The target is a secreted protein, or possibly one domain of it.

Target sequence: MPRNLCLIRPCLGLTTRIECEIRPLAGENGLWTLLCAAGMAGAQPTAIKAQGPFYGPFVAEGVLEAIADCLAQQGYVVADDPPIWQLHLQAELRRINGERTRNLGDFQFHPEP

Starting binder: MSFRERARRLRNNPRLRREFERDLREFRRKIERLRRRGDPEEARRIEIIGFNTLDFMEFVYRAIFGA

Folding the sequences together gives this model.
Amino acid sequence: MPRNLCLIRPCLGLTTRIECEIRPLAGENGLWTLLCAAGMAGAQPTAIKAQGPFYGPFVAEGVLEAIADCLAQQGYVVADDPPIWQLHLQAELRRINGERTRNLGDFQFHPEP
Amino acid sequence: MSFRERARRLRNNPRLRREFERDLREFRRKIERLRRRGDPEEARRIEIIGFNTLDFMEFVYRAIFGA
């Protein structure tokens, strides 16, 4: 399974779009996350999230594979065009990594997405 | 027709909403059935993959159809 995925579905003259990317979390702790953006092509994403953390990339890849299978059943297909929301996913990863760093410094800490 | 107007029509399409909601319910039931069947290791694998997939599908639903 590739570690990025762009899926589209035409609906009523619009194209709904989902972009996913699997990335390691900062700190070299063996933790990985699945970054996701969803919305309409040609606009900013309507929503962005991160799922996880996952112990290792194989677990994250398994989750992404299951997601892709479910979305294919909903009529999504792999996009022809290159990703358009990479900066949004990178920003979400930076936000999560910053939040985890602050939590490690001052408080009891539990890795959470 | 403007982009915003087309997006509104998509959000207000009851057939697409109901189809997505039905698929979420069916997937949740399948996950629970498989989890109850499995031994402890299989049940944990189903929890990780299945519930993360369900959580993602709910995220997609909210992103497309709004809160």

All structures and binding outcomes here are computer predictions, not measurements.

## Mutant 1: F20W/F59W

Compared with the starting binder, F20W/F59W is predicted to bind better. On binder helix 2, W20 keeps the contact with target Q74 and also reaches Y76. On helix 3, W59 covers the same target strand residues as F59 did, C36 to A38 and A47 to K49. The larger rings plausibly bury more surface, though neither can be credited separately. This mutant becomes the parent.

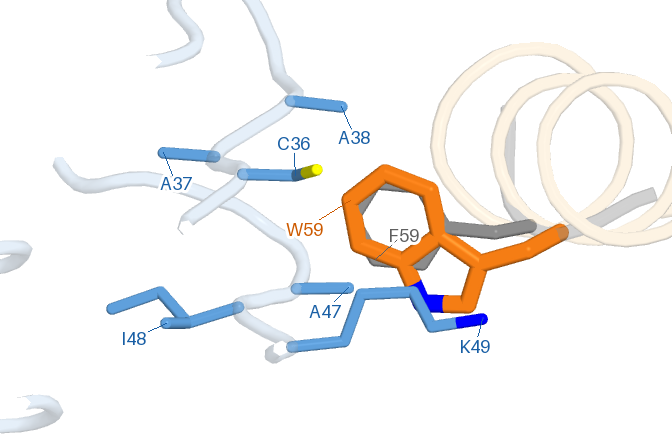
F59W against target C36 to A38 and A47 to K49, with the old side chain gray, the new one orange and target residues blue. Here and below, any dashes link polar atoms that lie close in one sampled model; the text counts only contacts that most of the models share.

## Mutant 2: R11Q/F56W

After R11Q/F56W, the binder shows a large predicted loss in affinity relative to the parent. Binder R11 only grazes target T46, whereas F56 sits among target C20, C36, I67 and L71. Tryptophan may be too bulky for that hydrophobic site, but the mutant cannot be placed reliably on the target, so this is a guess. The parent stays.

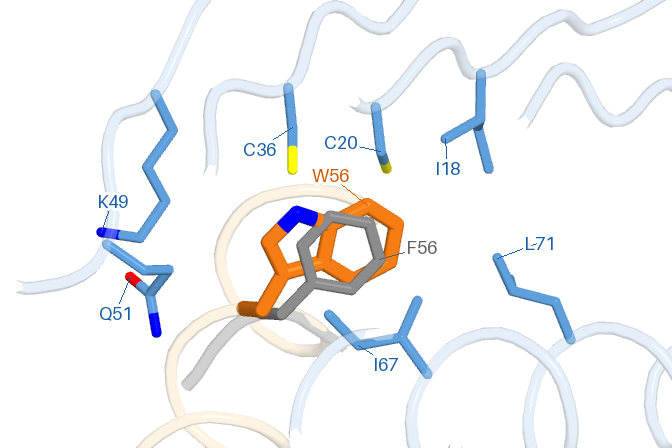
F56W with target C20, C36, I67, L71 and their neighbors.

## Mutant 3: F56V/F65M

Introducing F56V/F65M severely impairs predicted binding. Valine removes the ring lying against target C20, C36, I67 and L71, while binder F65 has no consistent target contact to lose. No trustworthy model of the complex emerges, so the cause could be either mutation or the combination. The pair is dropped.

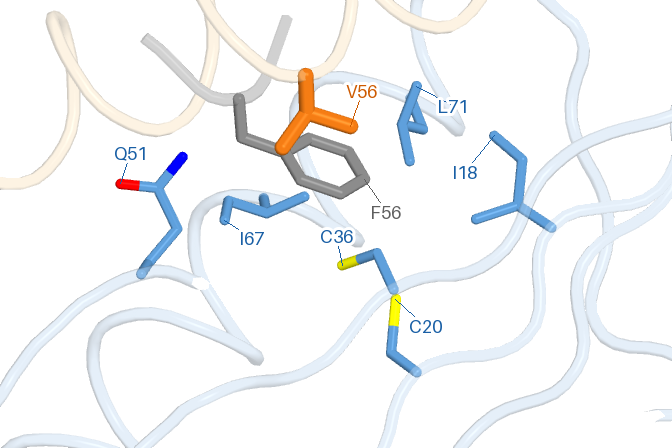
F56V among target I18, C20, C36, Q51, I67 and L71.

## Mutant 4: F3R

With F3R, the binder is expected to hold the target about as strongly as the parent does. On helix 1, F3 rests against target L14, while arginine only brushes L14 and A41. That hydrophobic contact apparently contributes little. The parent keeps F3.

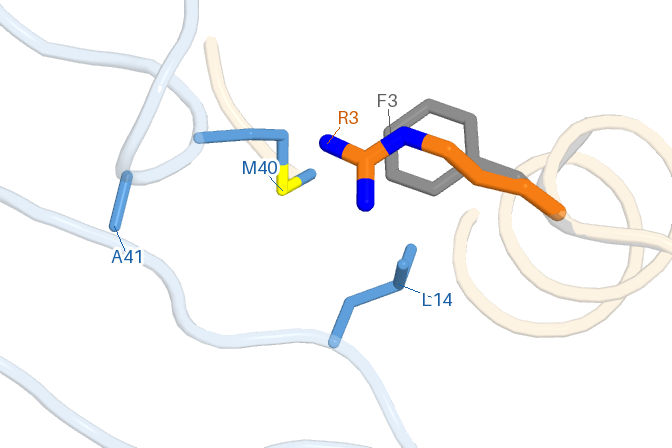
F3R near target L14, M40 and A41.

## Mutant 5: M57V/A63L

M57V/A63L is predicted to bind far worse than the parent. Binder M57 lies against target C70 and L71, and A63 sits just within reach of target A38, T46 and A47. Valine may be too short for the first site, or leucine may crowd the second, but there is no dependable bound structure to check. Neither is kept.

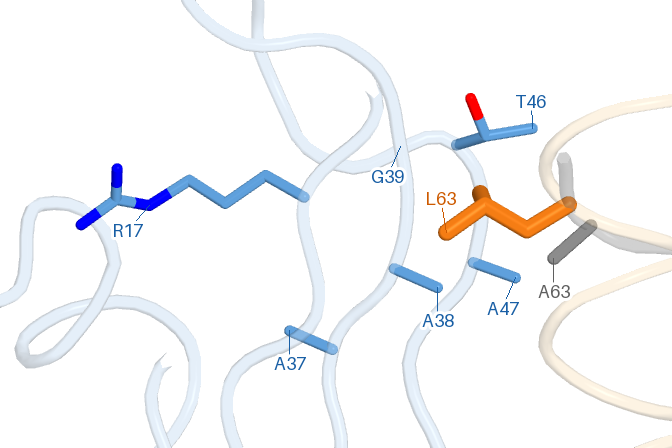
A63L laid onto the parent's pose, beside target A38, T46 and A47.

## Mutant 6: D23F

D23F brings a large gain in predicted affinity. On helix 2, D23 makes a hydrogen bond to target Q74. Phenylalanine gives that up and lies across C70, Q73 and Q74 on the target's helix.

An exposed hydrogen bond competes with water and is often worth little, whereas a ring can cover both the cysteine and the methylene groups of the glutamines. That burial likely explains the gain. This is the new parent.

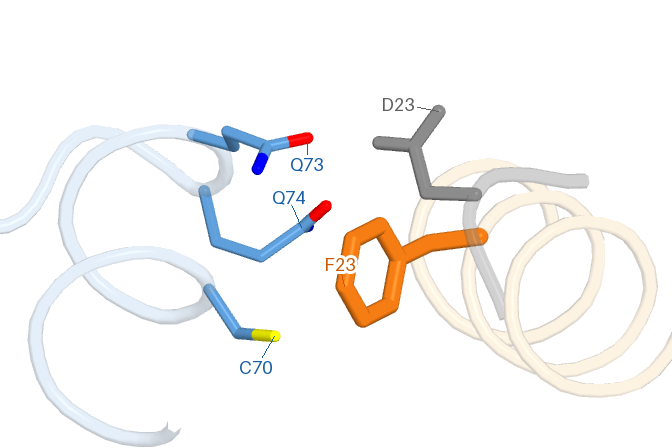
D23F beside target C70, Q73 and Q74.

## Mutant 7: F23G/N52I

F23G/N52I greatly weakens modelled binding. Glycine leaves only a faint touch on target Q74 where the ring covered C70, Q73 and Q74. Binder I52 retains the backbone hydrogen bond to target Q51 and the contact with V63, but loses the side-chain bond to Q51 and the packing against F54. Binder I49 also leaves target V63. Either mutation could be costly, and both are discarded.

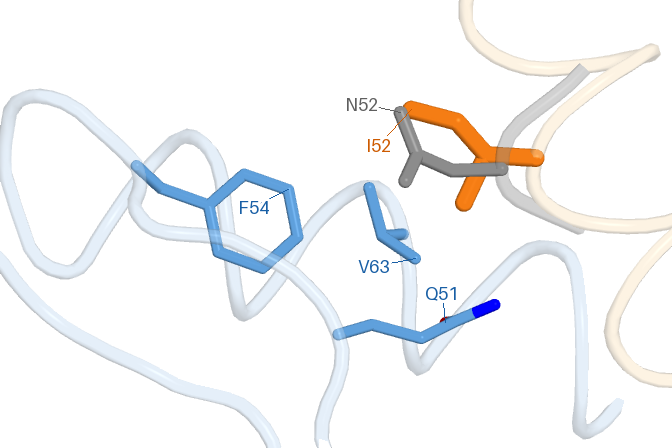
N52I with target Q51, F54 and V63.

## Mutant 8: E19L/W20T

With E19L/W20T, the binder is predicted to bind less strongly. L19 trades a salt bridge to target R9 for packing against C70 and Q73, and T20 loses tryptophan's contact with target Q74. The binder also shifts: its R45 and I48 meet target V59, while its F3 and R6 come off target L14. The new contacts apparently do not repay the losses, and the parent stands.

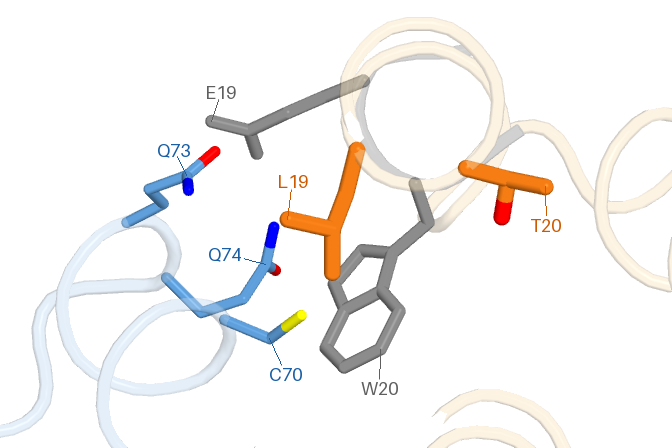
E19L/W20T near target C70, Q73 and Q74, with the old binder laid onto the new pose.

## Mutant 9: I48V/F56V

Set against the parent, I48V/F56V has better computed binding. Binder position 48 only skims target V59 with either side chain. V56 keeps target I67 and picks up Q51, but gives up C20, C36 and L71, and binder N52 loses its backbone hydrogen bond to Q51.

These contacts do not explain the gain. F56V also appeared in the much weaker mutant 3, so its partner mutation or the background, which now includes F23, seems to matter. Both mutations go into the parent.

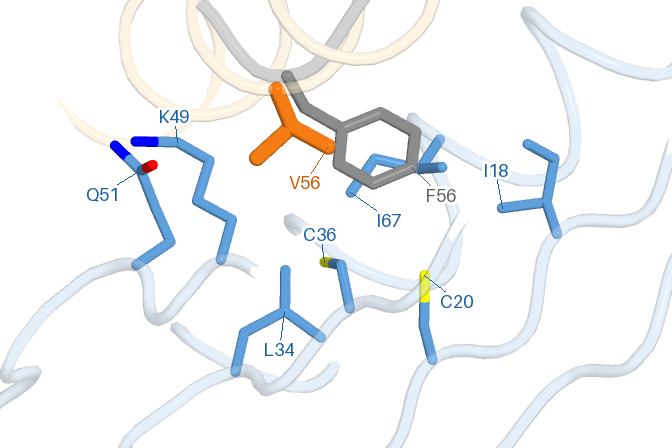
F56V with target C20, C36, Q51, I67 and surrounding residues.

## Mutant 10: V60I

After V60I, predicted affinity is level with the parent's. Isoleucine keeps valine's contact with target I18 and also reaches L71, while binder R6 and L10 lose target G13 and L12, respectively. There seems to be room for another methyl group but no net reward, so V60 stays.

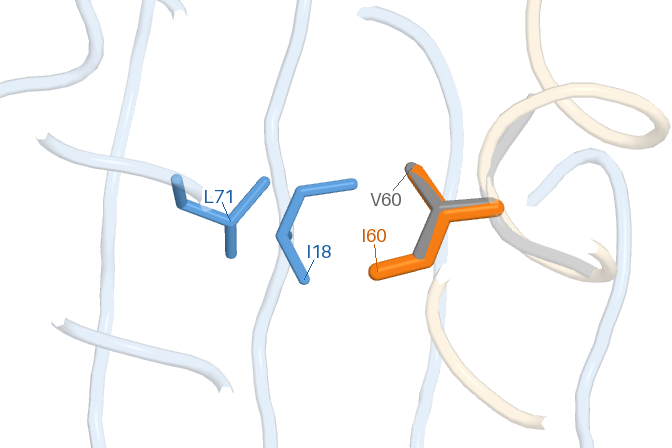
V60I beside target I18 and L71.

## Mutant 11: F23Q/I64V

Introducing F23Q/I64V sharply reduces predicted binding. Q23 touches and hydrogen-bonds to target Q74 but no longer covers C70 or Q73. V64 keeps target T16 and loses G39. Valine's share is unknown, but the result fits mutant 6, where a ring at binder position 23 outperforms a hydrogen-bonding side chain. The parent is unchanged.

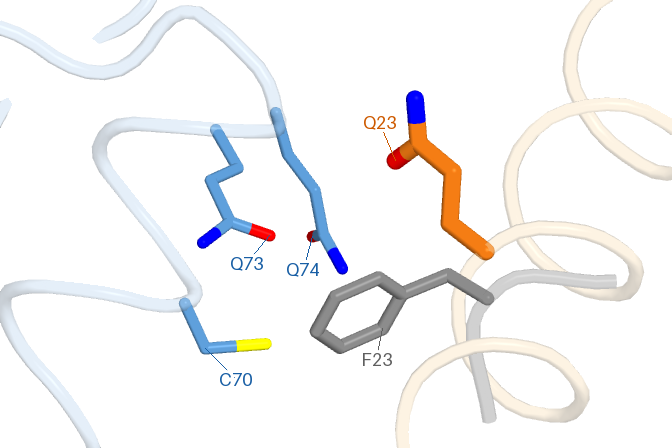
F23Q against target C70, Q73 and Q74.

## Mutant 12: I64L

With I64L, the binder is expected to bind about as strongly as before. Near the end of helix 3, leucine keeps isoleucine's contacts with target T16 and G39 and adds I18 and A38. Touching more residues need not mean a better fit, and the parent keeps I64.

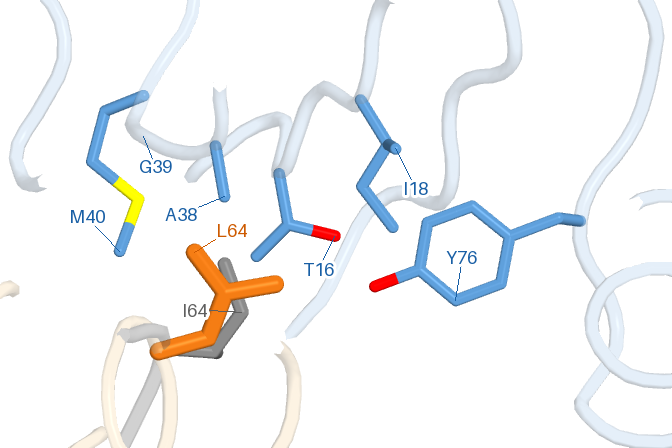
I64L among target T16, I18, A38 and G39.

## Mutant 13: R44T

R44T is roughly equivalent to the parent in predicted binding. Threonine loses the salt bridge to target E112, while binder V48 settles against target F54 and V59. Either the bridge is worth little or the new packing offsets it. R44 is retained.

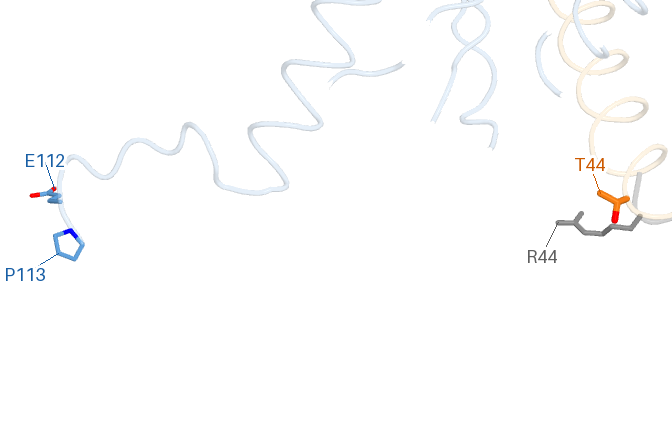
R44T near target E112 and P113.

## Mutant 14: I31L/I64L

I31L/I64L leaves computed affinity about where it was. Binder position 31 makes no lasting target contact with either residue, and L64 here touches target T16 and G39 just as I64 does. Helix 1 gains some contacts and loses another. Both conservative swaps look tolerated, but neither is carried forward.

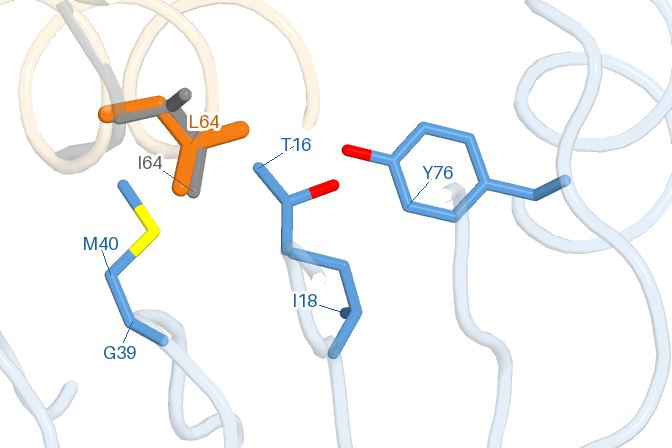
I64L with target T16, I18, G39, M40 and Y76.

## Mutant 15: F27E/M57F

F27E/M57F badly impairs modelled binding. Binder F27 rests on target C70, which glutamate hardly reaches. F57 keeps methionine's contacts with target C70 and L71 and adds I67, but the binder shifts, taking W20 off target Q74 and F23 off Q73. A charge beside this nonpolar patch could be responsible, as could a rigid ring replacing flexible methionine. Both are dropped.

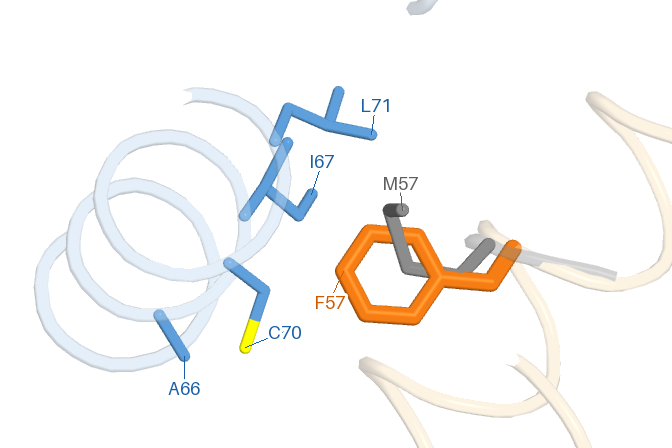
M57F against target A66, I67, C70 and L71.

## Mutant 16: T53I/V56L

With T53I/V56L, the binder is predicted to bind much less strongly. I53 touches target A66 and I67 as threonine did, and L56 adds target C36 to Q51 and I67. Elsewhere, binder F23 loses target Q73 and binder I49 loses target V63. Extra bulk in the middle of helix 3 may disturb the packing around it, though neither mutation is tested alone. The parent stays.

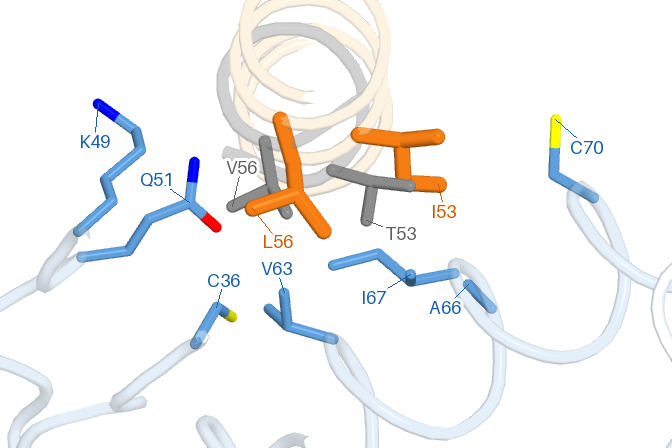
T53I/V56L with target C36, Q51, A66, I67 and their neighbors.

## Mutant 17: W20F/R44N

Predicted binding for W20F/R44N is far worse than for the parent. F20 still touches target Q74, N44 loses the salt bridge to target E112, and binder helix 1 loses contacts at target L12 and G13. Since R44T sheds the same bridge at no clear cost, suspicion falls on the smaller ring or on asparagine itself, a poor helix former. The contacts do not account for so large a drop. Neither mutation is kept.

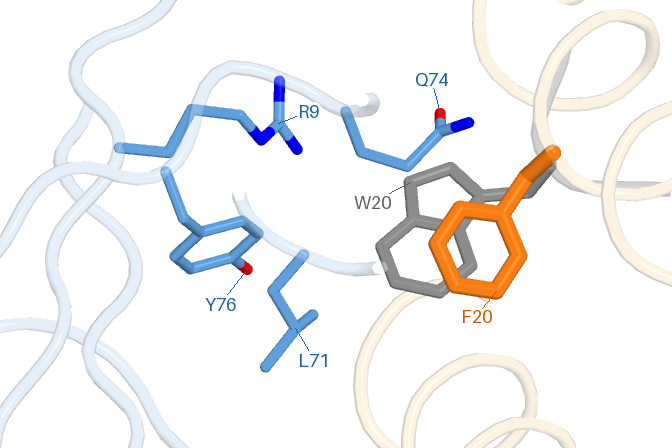
W20F near target R9, L71, Q74 and Y76.

## Mutant 18: W20S/M57F

After W20S/M57F, the binder shows a large loss in predicted affinity. Serine removes the ring that meets target Q74, and phenylalanine replaces the methionine lying against target C70 and L71. The mutant's placement is too uncertain to read new contacts. Shrinking W20 and introducing F57 have each accompanied earlier losses, so both may contribute. The parent stands.

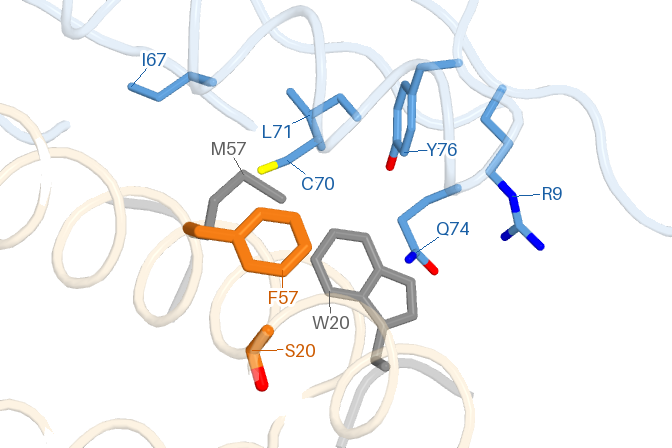
W20S/M57F with target C70, L71, Q74 and nearby residues.

## The final binder

The best design is mutant 9, which carries F20W/D23F/I48V/F56V/F59W and is predicted to bind far better than the start.

Final sequence: MSFRERARRLRNNPRLRREWERFLREFRRKIERLRRRGDPEEARRIEVIGFNTLDVMEWVYRAIFGA

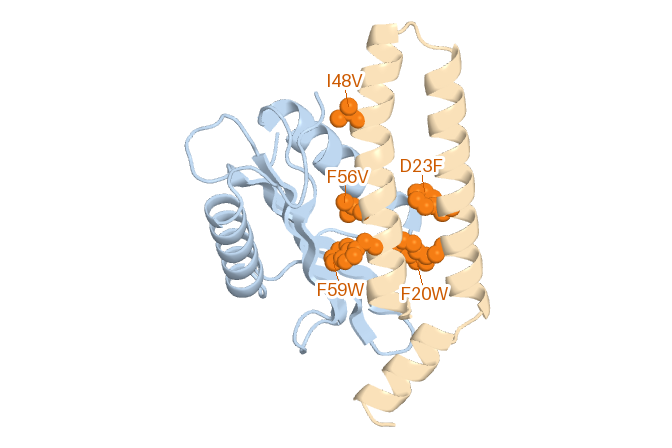
The whole final complex, with the target pale blue, the binder pale orange and side chains that differ from the start as orange spheres.

On binder helix 2, the predictions favor aromatic side chains over target C70, Q73 and Q74. F23 has the clearest support, as the only gain traced to a single mutation. W20 and F27 flank it, and every mutant that replaces either fares worse, though always with a second mutation present.

On helix 3, they favor W59 across the target's strands and modest side chains, T53, V56 and M57, facing the target's helix from A66 to L71. Binder N52 and D55 supply polar partners for target Q51 and K49, and binder E19, on helix 2, pairs with target R9, although none of these is tested in isolation. Binder positions 3, 31, 44, 60 and 64 each tolerate at least one substitution without predicted benefit.

The predictions argue against polar residues or glycine in place of the helix 2 rings, and more tentatively against added bulk at binder positions 53, 56, 57 and 63. They favor keeping the aromatic cover around target C70 and Q74 intact over collecting extra contacts elsewhere.